# Fitting a nanobody to a glutaredoxin surface

Long, positively charged side chains lie among exposed hydrophobic ones at this site, so a binder must cover greasy patches without stranding polar groups. The target is a glutaredoxin domain-containing protein from unclassified Chloroflexota, possibly just one domain of it, and the binder is a 115-residue nanobody. All structures and binding effects here come from computation, with nothing measured in a laboratory.

Target sequence: MTLVLYHRIADAECAAVRRIIVERGLKPRIDFQNVLTDAAEAFAAHGGERVPALWDGESLHQGRAAVLDALDGIR

Starting nanobody: QVQLVESGGGLVQAGGSLRLSCAASGFTSSNNIIYWYRQAPGKEREWVAAIEYRSGSAEYADSVKGRFTISRDNAKNTVYLQMNSLKPEDTAVYYCYVEDVGFYWGQGTQVTVSA

Here is the predicted structure of the unmutated complex.
Amino acid sequence: MTLVLYHRIADAECAAVRRIIVERGLKPRIDFQNVLTDAAEAFAAHGGERVPALWDGESLHQGRAAVLDALDGIR
Amino acid sequence: QVQLVESGGGLVQAGGSLRLSCAASGFTSSNNIIYWYRQAPGKEREWVAAIEYRSGSAEYADSVKGRFTISRDNAKNTVYLQMNSLKPEDTAVYYCYVEDVGFYWGQGTQVTVSA
Repeated sequence: MTLVLYHRIADAECAAVRRIIVERGLKPRIDFQNVLTDAAEAFAAHGGERVPALWDGESLHQGRAAVLDALDGIR
Repeated sequence: QVQLVESGGGLVQAGGSLRLSCAASGFTSSNNIIYWYRQAPGKEREWVAAIEYRSGSAEYADSVKGRFTISRDNAKNTVYLQMNSLKPEDTAVYYCYVEDVGFYWGQGTQVTVSA
């Protein structure tokens, strides 16, 4: 199951989440997809409305708090 | 280990141009975002531009839009910052930065823009 972080580079909450992902050693497990690219289509198809958002293969967790909660469940 | 080495800084008159280079090596992750930051004397380090290495998608701070262009050369593992229409307020030490399996900063390169 591939984890996807939908993000924008210049967004402060996205930057905070990306930093936490690196700090927790999760970067190799999470594919970062910039919503200003063609990733916008998949993001919308998952019901994406705001970034940062984490797709866990089943659900889209939107917003910094929801993403951080979802990351807490990952080893 | 990621290593980042900046070059291309110098003294230039207002209205002039410089191209900075960031030579990068040792990446572990397959897709990284390479950032340029700058720090003027007495000020906090501020973001200038970033490029997503795989896609080439670039984003810029408002203060440099239309004047600066970030680009990459994948064959050389090098990111460039083309700075045009330079102003005295662009005077700063410019740093490249990456988040890979850790947080890595280059040593910085001084850019000085004289009136």

Numbering is sequential along each chain, not by an antibody scheme. Each mutant is made from, and compared with, the baseline: the best design so far. The baseline changes only where stated.

## The loops around the target's K27

In the binder's CDR3, E99 makes a backbone hydrogen bond to the target's K27, while D100 grazes V22 and K27. What does E99L+D100Y do?

The predicted effect is strongly negative. L99 rests against the target's R18 and V22, Y100 stays peripheral, and the binder's S29 and N32 lose K27. Removing two acids from a basic neighborhood may outweigh the added packing.

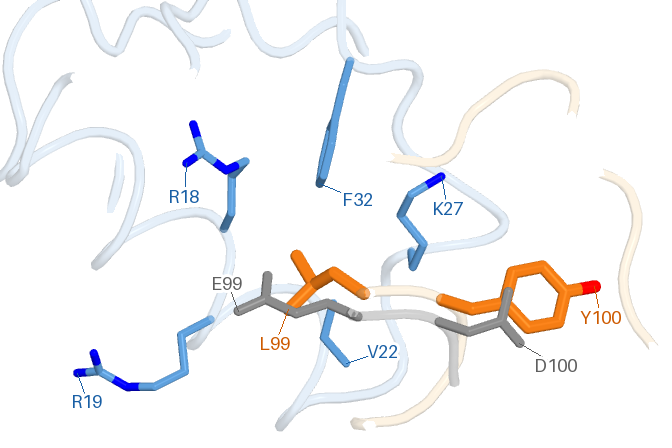
E99L+D100Y near the target's R18, V22 and K27, with old side chains gray, new ones orange and target residues blue. Each close-up shows one of several predicted models, with close polar atoms joined by dashes; the discussion ignores those that don't recur across predictions.

N31 in the binder's CDR1 only brushes the target's K27 and F32. How does N31Y fare?

It brings a large predicted gain and becomes the baseline. Y31 lies against the target's H7, K27 and F32, hydrogen-bonds to H7 and makes a backbone hydrogen bond to K27. The binder's A50 and E52 also reach I9. A ring with a polar tip seems to suit this mixed surface, outweighing losses such as the salt bridge from binder R54 to target D31.

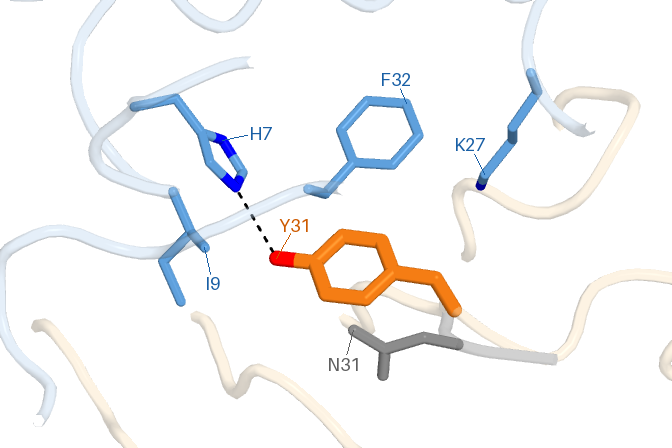
N31Y with the target's H7, K27 and F32.

## CDR2 and the flanking loops

The binder's E52 now leans on the target's I9 and N34. What follows from E52S?

A large predicted loss follows. S52 has no lasting contact, the pose shifts, and the binder's Y31 leaves the target's H7. Serine is probably too short to brace the binder here.

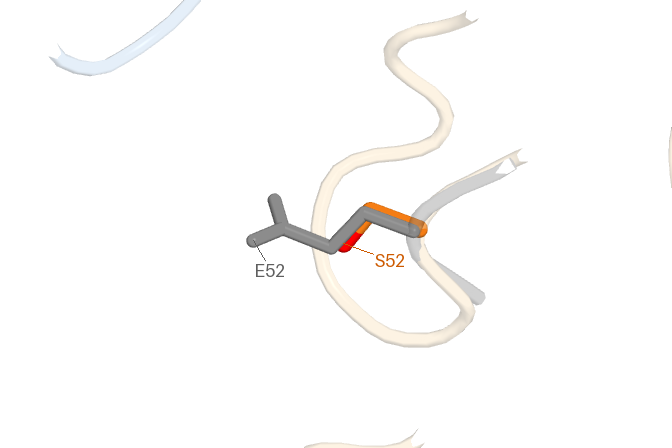
E52S, with the old binder laid onto the new pose and no target residue near enough to draw.

The binder's E59 hydrogen-bonds to the backbone of the target's I9 and A10 and touches L36, while its F103 covers R19 and V22. What about E59D+F103I?

The predicted effect is strongly negative. D59 loses those hydrogen bonds and meets only A10, and I103 keeps only R19. Both replacements plausibly lack reach, though their effects cannot be separated.

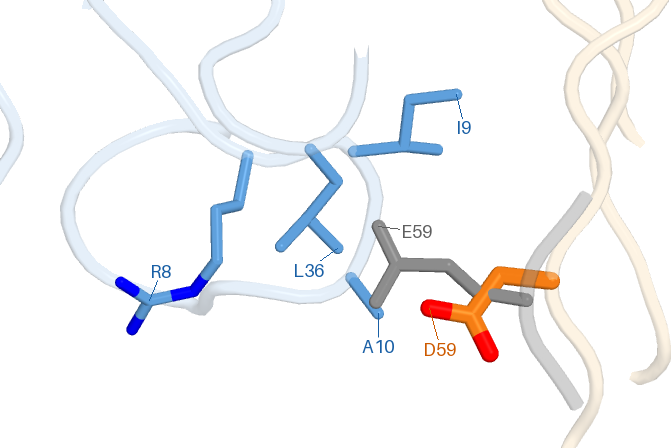
E59D beside the target's R8, I9, A10 and L36.

## Contacts with the target's helix and strands

The binder's Y31 sits against the target's H7, K27 and F32, and its F103 against R19 and V22. How does Y31N+F103P compare?

It gives a large predicted loss. N31 touches F32 and hydrogen-bonds to the target's backbone at I30 and F32, while P103 makes no lasting contact. Undoing the earlier tyrosine substitution probably accounts for part of the drop.

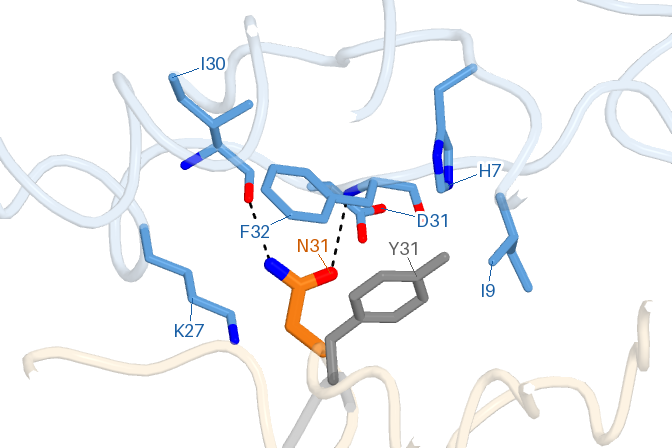
Y31N with the target's H7, K27, I30 and F32.

What happens when F103L alone replaces the binder's ring over the target's R19 and V22?

The predicted effect is negative. L103 still meets both residues, but the binder's Y97 loses its hydrogen bond to R19. A broad, flat ring may cover this helix better than a branched side chain.

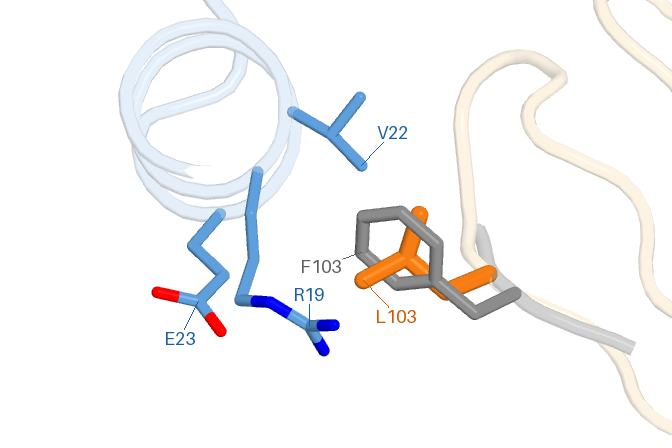
F103L facing the target's R19, V22 and E23.

In CDR2, I51 skims the target's I9 and S55 skims T37. What comes of I51L+S55L?

The result is a predicted loss. L51 remains marginal, L55 finds no steady partner, and the binder's R54 loses its hydrogen bond to the backbone of the target's F32. The loop may be disturbed without gaining useful packing.

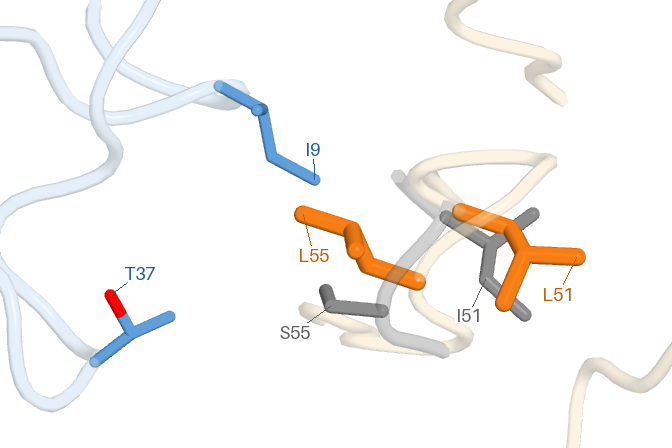
I51L+S55L near the target's I9 and T37.

The binder's Y97 hydrogen-bonds to the target's R19, and its D100 makes a backbone hydrogen bond to K27. Where does Y97A+D100G lead?

It leads to a large predicted loss. Both bonds disappear, and the binder's Y31 leaves the target's H7. Glycine may loosen CDR3, but neither substitution is tested alone.

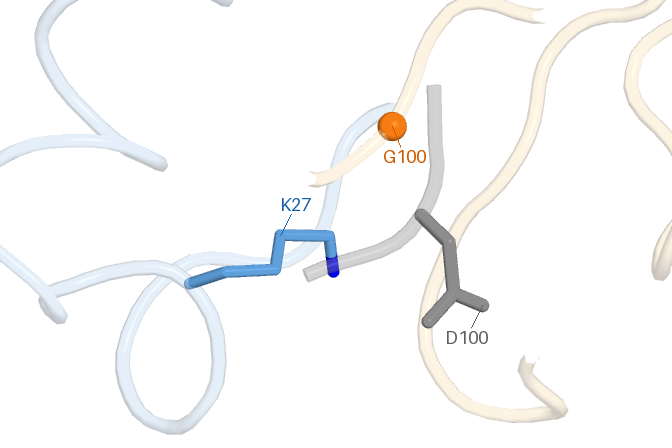
D100G near the target's K27.

The binder's E99 forms a salt bridge with the target's R18, and its Y31 contacts H7, K27 and F32. What is the effect of Y31D+E99G?

The predicted effect is strongly negative. The binder's new D31 pairs with K27 but sits close to the target's own D31, while G99 cannot bridge to R18. Repulsion and lost contacts likely outweigh the new ion pair.

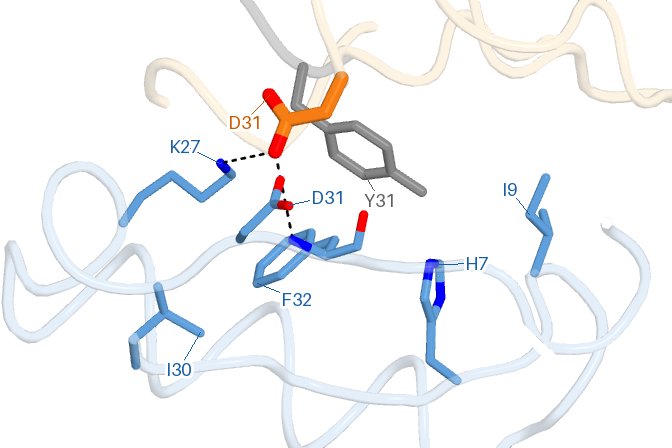
Y31D among the target's H7, K27, D31 and F32.

## The middle and edges of the interface

The binder's I33 lies against the target's I9 and R18, whereas its S57 grazes I9, N34, L36 and T37. How does I33G+S57Y turn out?

There is a large predicted loss. Y57 settles against L36 and T37, but G33 has no steady contact and the binder's Y31 leaves H7. Extra packing at the edge apparently cannot offset a gap in the middle.

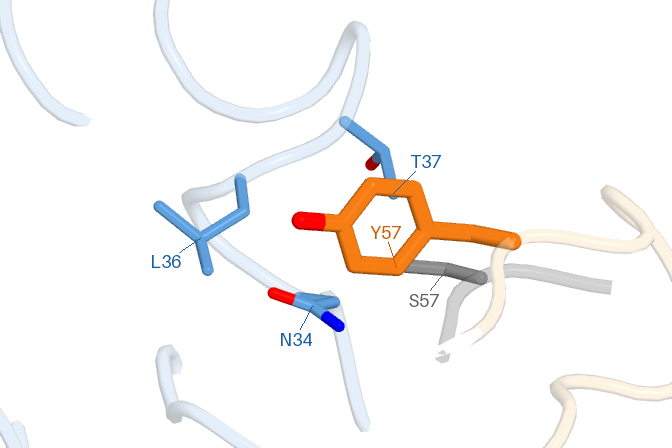
S57Y beside the target's N34, L36 and T37.

With the binder's S29 against the target's K27 and its S57 lightly touching the region around L36, what does S29V+S57W do?

Its predicted effect is negative. V29 meets K27 and P28, and W57 meets L36 and T37, but the binder's E59 loses its packing against A10 and L36. The added bulk may displace existing contacts.

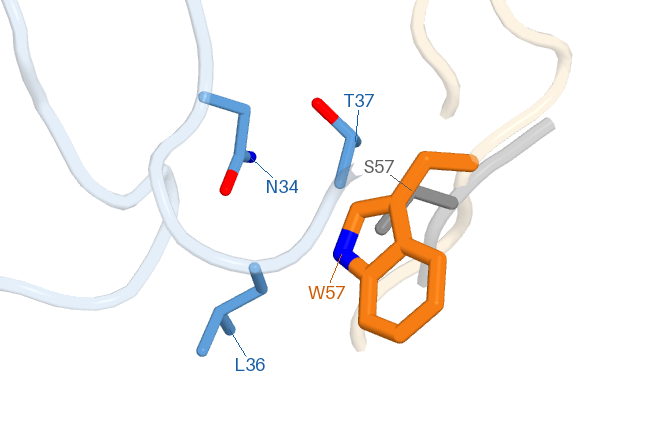
S57W beside the target's N34, L36 and T37.

S29F+F103Q changes the binder residues touching the target's K27 and its R19 and V22, respectively. What is the outcome?

The outcome is a large predicted loss. No reliable binding arrangement emerges, so contacts cannot explain it.

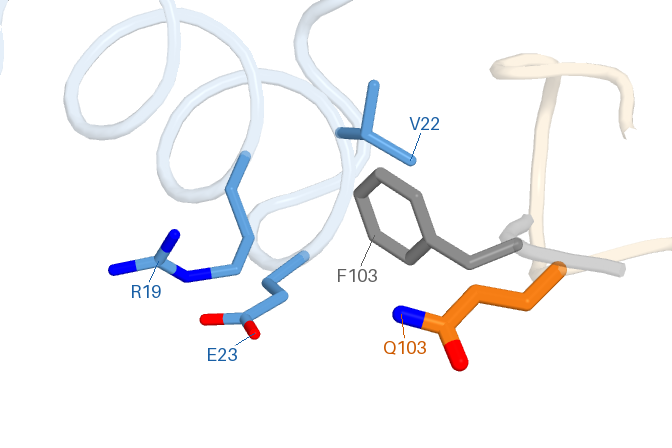
F103Q with the target's R19, V22 and E23.

## CDR3 and CDR1 beside the helix

The binder's D100 has its backbone hydrogen bond to the target's K27, and its F103 covers R19 and V22. What results from D100Y+F103P?

The predicted effect is strongly negative. Both new residues merely brush V22, and the binder's Y31 loses H7. Proline may reshape CDR3, with the effect spreading to CDR1.

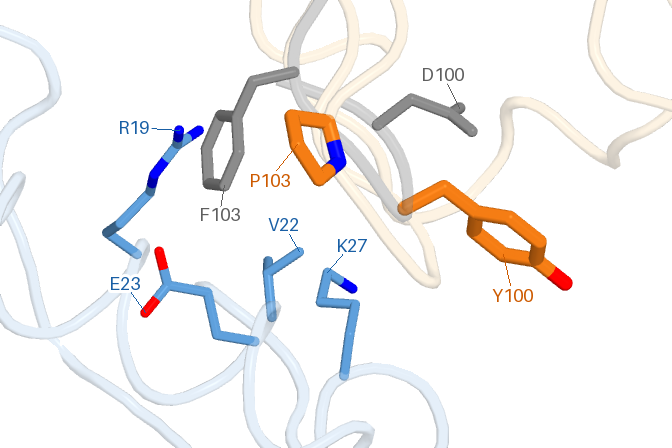
D100Y+F103P near the target's R19, V22 and K27.

Y31M+Y97D replaces the binder's tyrosine against the target's H7, K27 and F32, along with the one bonded to R19. How does it fare?

This mutant shows a large predicted loss. M31 keeps only the backbone hydrogen bond to K27, and D97 finds no steady partner. Methionine's lack of a ring and hydroxyl is a likely contributor.

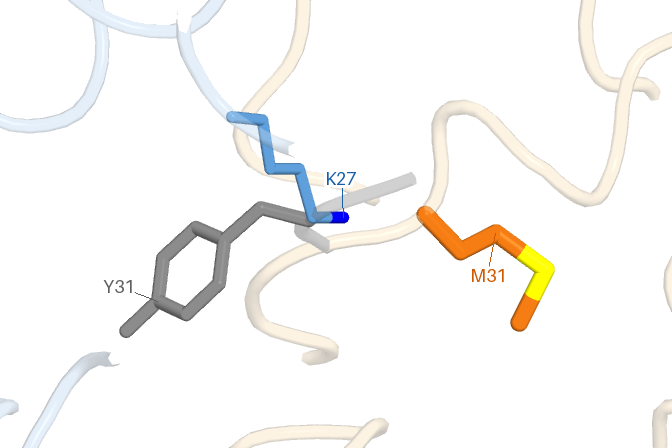
Y31M near the target's K27, with the old binder laid onto the new pose.

What does Y31D do by itself, in place of the ring contacting the target's H7, K27 and F32?

It produces a large predicted loss. The binder's D31 again sits near the target's D31, the tyrosine's contacts vanish, and the binder's E99 loses its salt bridge to R18. This substitution suffices for a large drop without E99G, probably through both repulsion and lost packing.

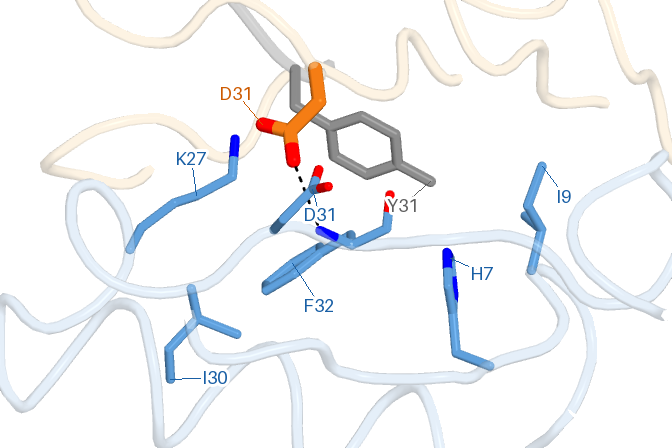
Y31D with the target's H7, K27, D31 and F32.

The binder's S29 rests against the target's K27. What does S29Y change?

The predicted effect is strongly negative. Y29 touches K27 and P28, but the binder's Y31 loses H7 and its backbone bond to K27. Bulk here may unseat CDR1, which would fit the losses in mutants carrying S29V and S29F.

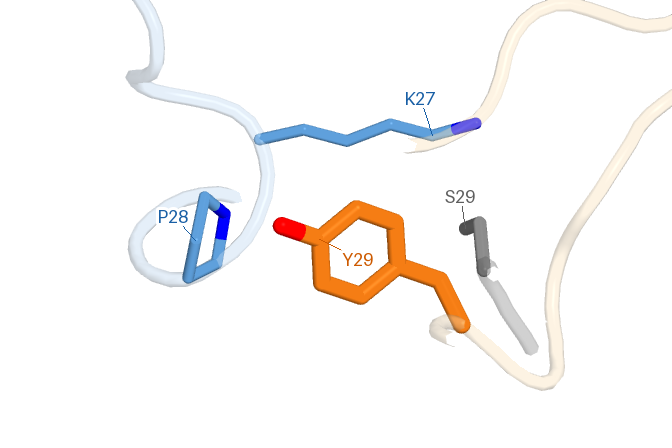
S29Y beside the target's K27 and P28.

## Around the target's L36, R19 and H7

The binder's S57 grazes the target's I9, N34, L36 and T37, and its Y97 hydrogen-bonds to R19. What happens with S57V+Y97E?

A predicted gain makes this mutant the baseline. V57 remains peripheral and E97 only skims R19, while the binder's E99 gains packing against R18 and a backbone hydrogen bond to K27. The new side chains' contacts do not explain the gain. An acid near arginines might help, but the Y97D mutant showed a predicted loss alongside Y31M, and neither substitution here is isolated.

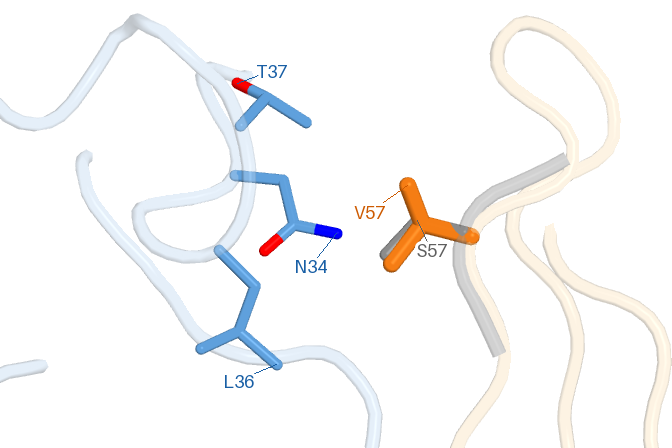
S57V near the target's N34, L36 and T37.

The binder's Y31 hydrogen-bonds to the target's H7 and lies against H7, K27 and F32. What is the effect of Y31F?

It causes a large predicted loss. F31 preserves the packing and the backbone bond to K27 but cannot hydrogen-bond to H7. The binder's A50 and E52 also lose their packing against I9, suggesting that the hydroxyl helps align the wider interface.

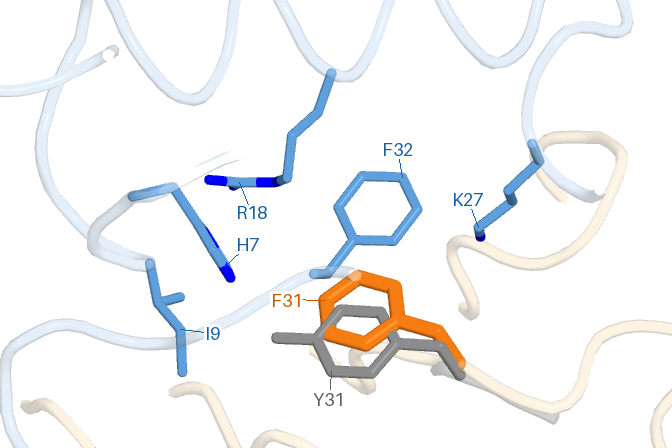
Y31F with the target's H7, K27 and F32.

## What this surface asks of a binder

The best design carries N31Y+S57V+Y97E, with a large predicted gain over the start and a confidently modelled interface.

Its sequence: QVQLVESGGGLVQAGGSLRLSCAASGFTSSYNIIYWYRQAPGKEREWVAAIEYRSGVAEYADSVKGRFTISRDNAKNTVYLQMNSLKPEDTAVYYCEVEDVGFYWGQGTQVTVSA

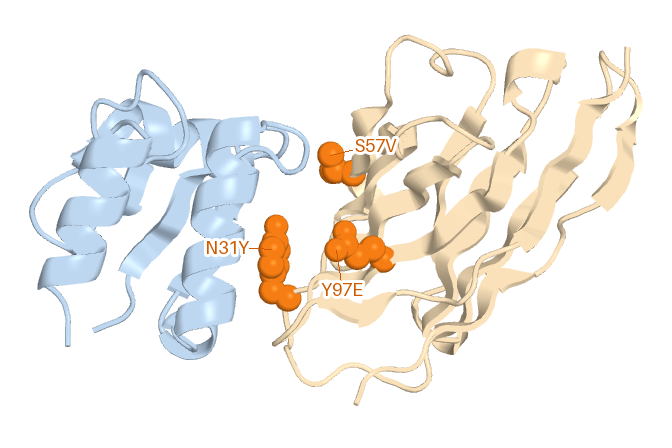
The final complex, with the target pale blue, the binder pale orange and side chains that differ from the start as orange spheres.

The predictions most clearly favor tyrosine at binder position 31, its ring against the target's K27 and F32 and its hydroxyl available to H7. Single substitutions also support a long glutamate at 52, reaching I9 and N34, phenylalanine at 103 over R19 and V22, and a small residue at 29.

With less direct evidence, they favor keeping the binder's I33 against I9 and R18, E59 reaching R8 and the backbone of I9 and A10, E99 paired with R18, and D100 beside K27. V57 and E97 are supported only as a pair. The binder's Y35, W47 and R54 contact R18, A10 and the F32 backbone, respectively, but are never varied.

The predictions disfavor an acid at binder position 31, bulk at 29 and shortening at 52. Mutants with large rings at 57, or with glycine or proline at contact positions, also show predicted losses, though always alongside another substitution. On this surface, an added contact appears worthwhile only if the main existing ones stay in place.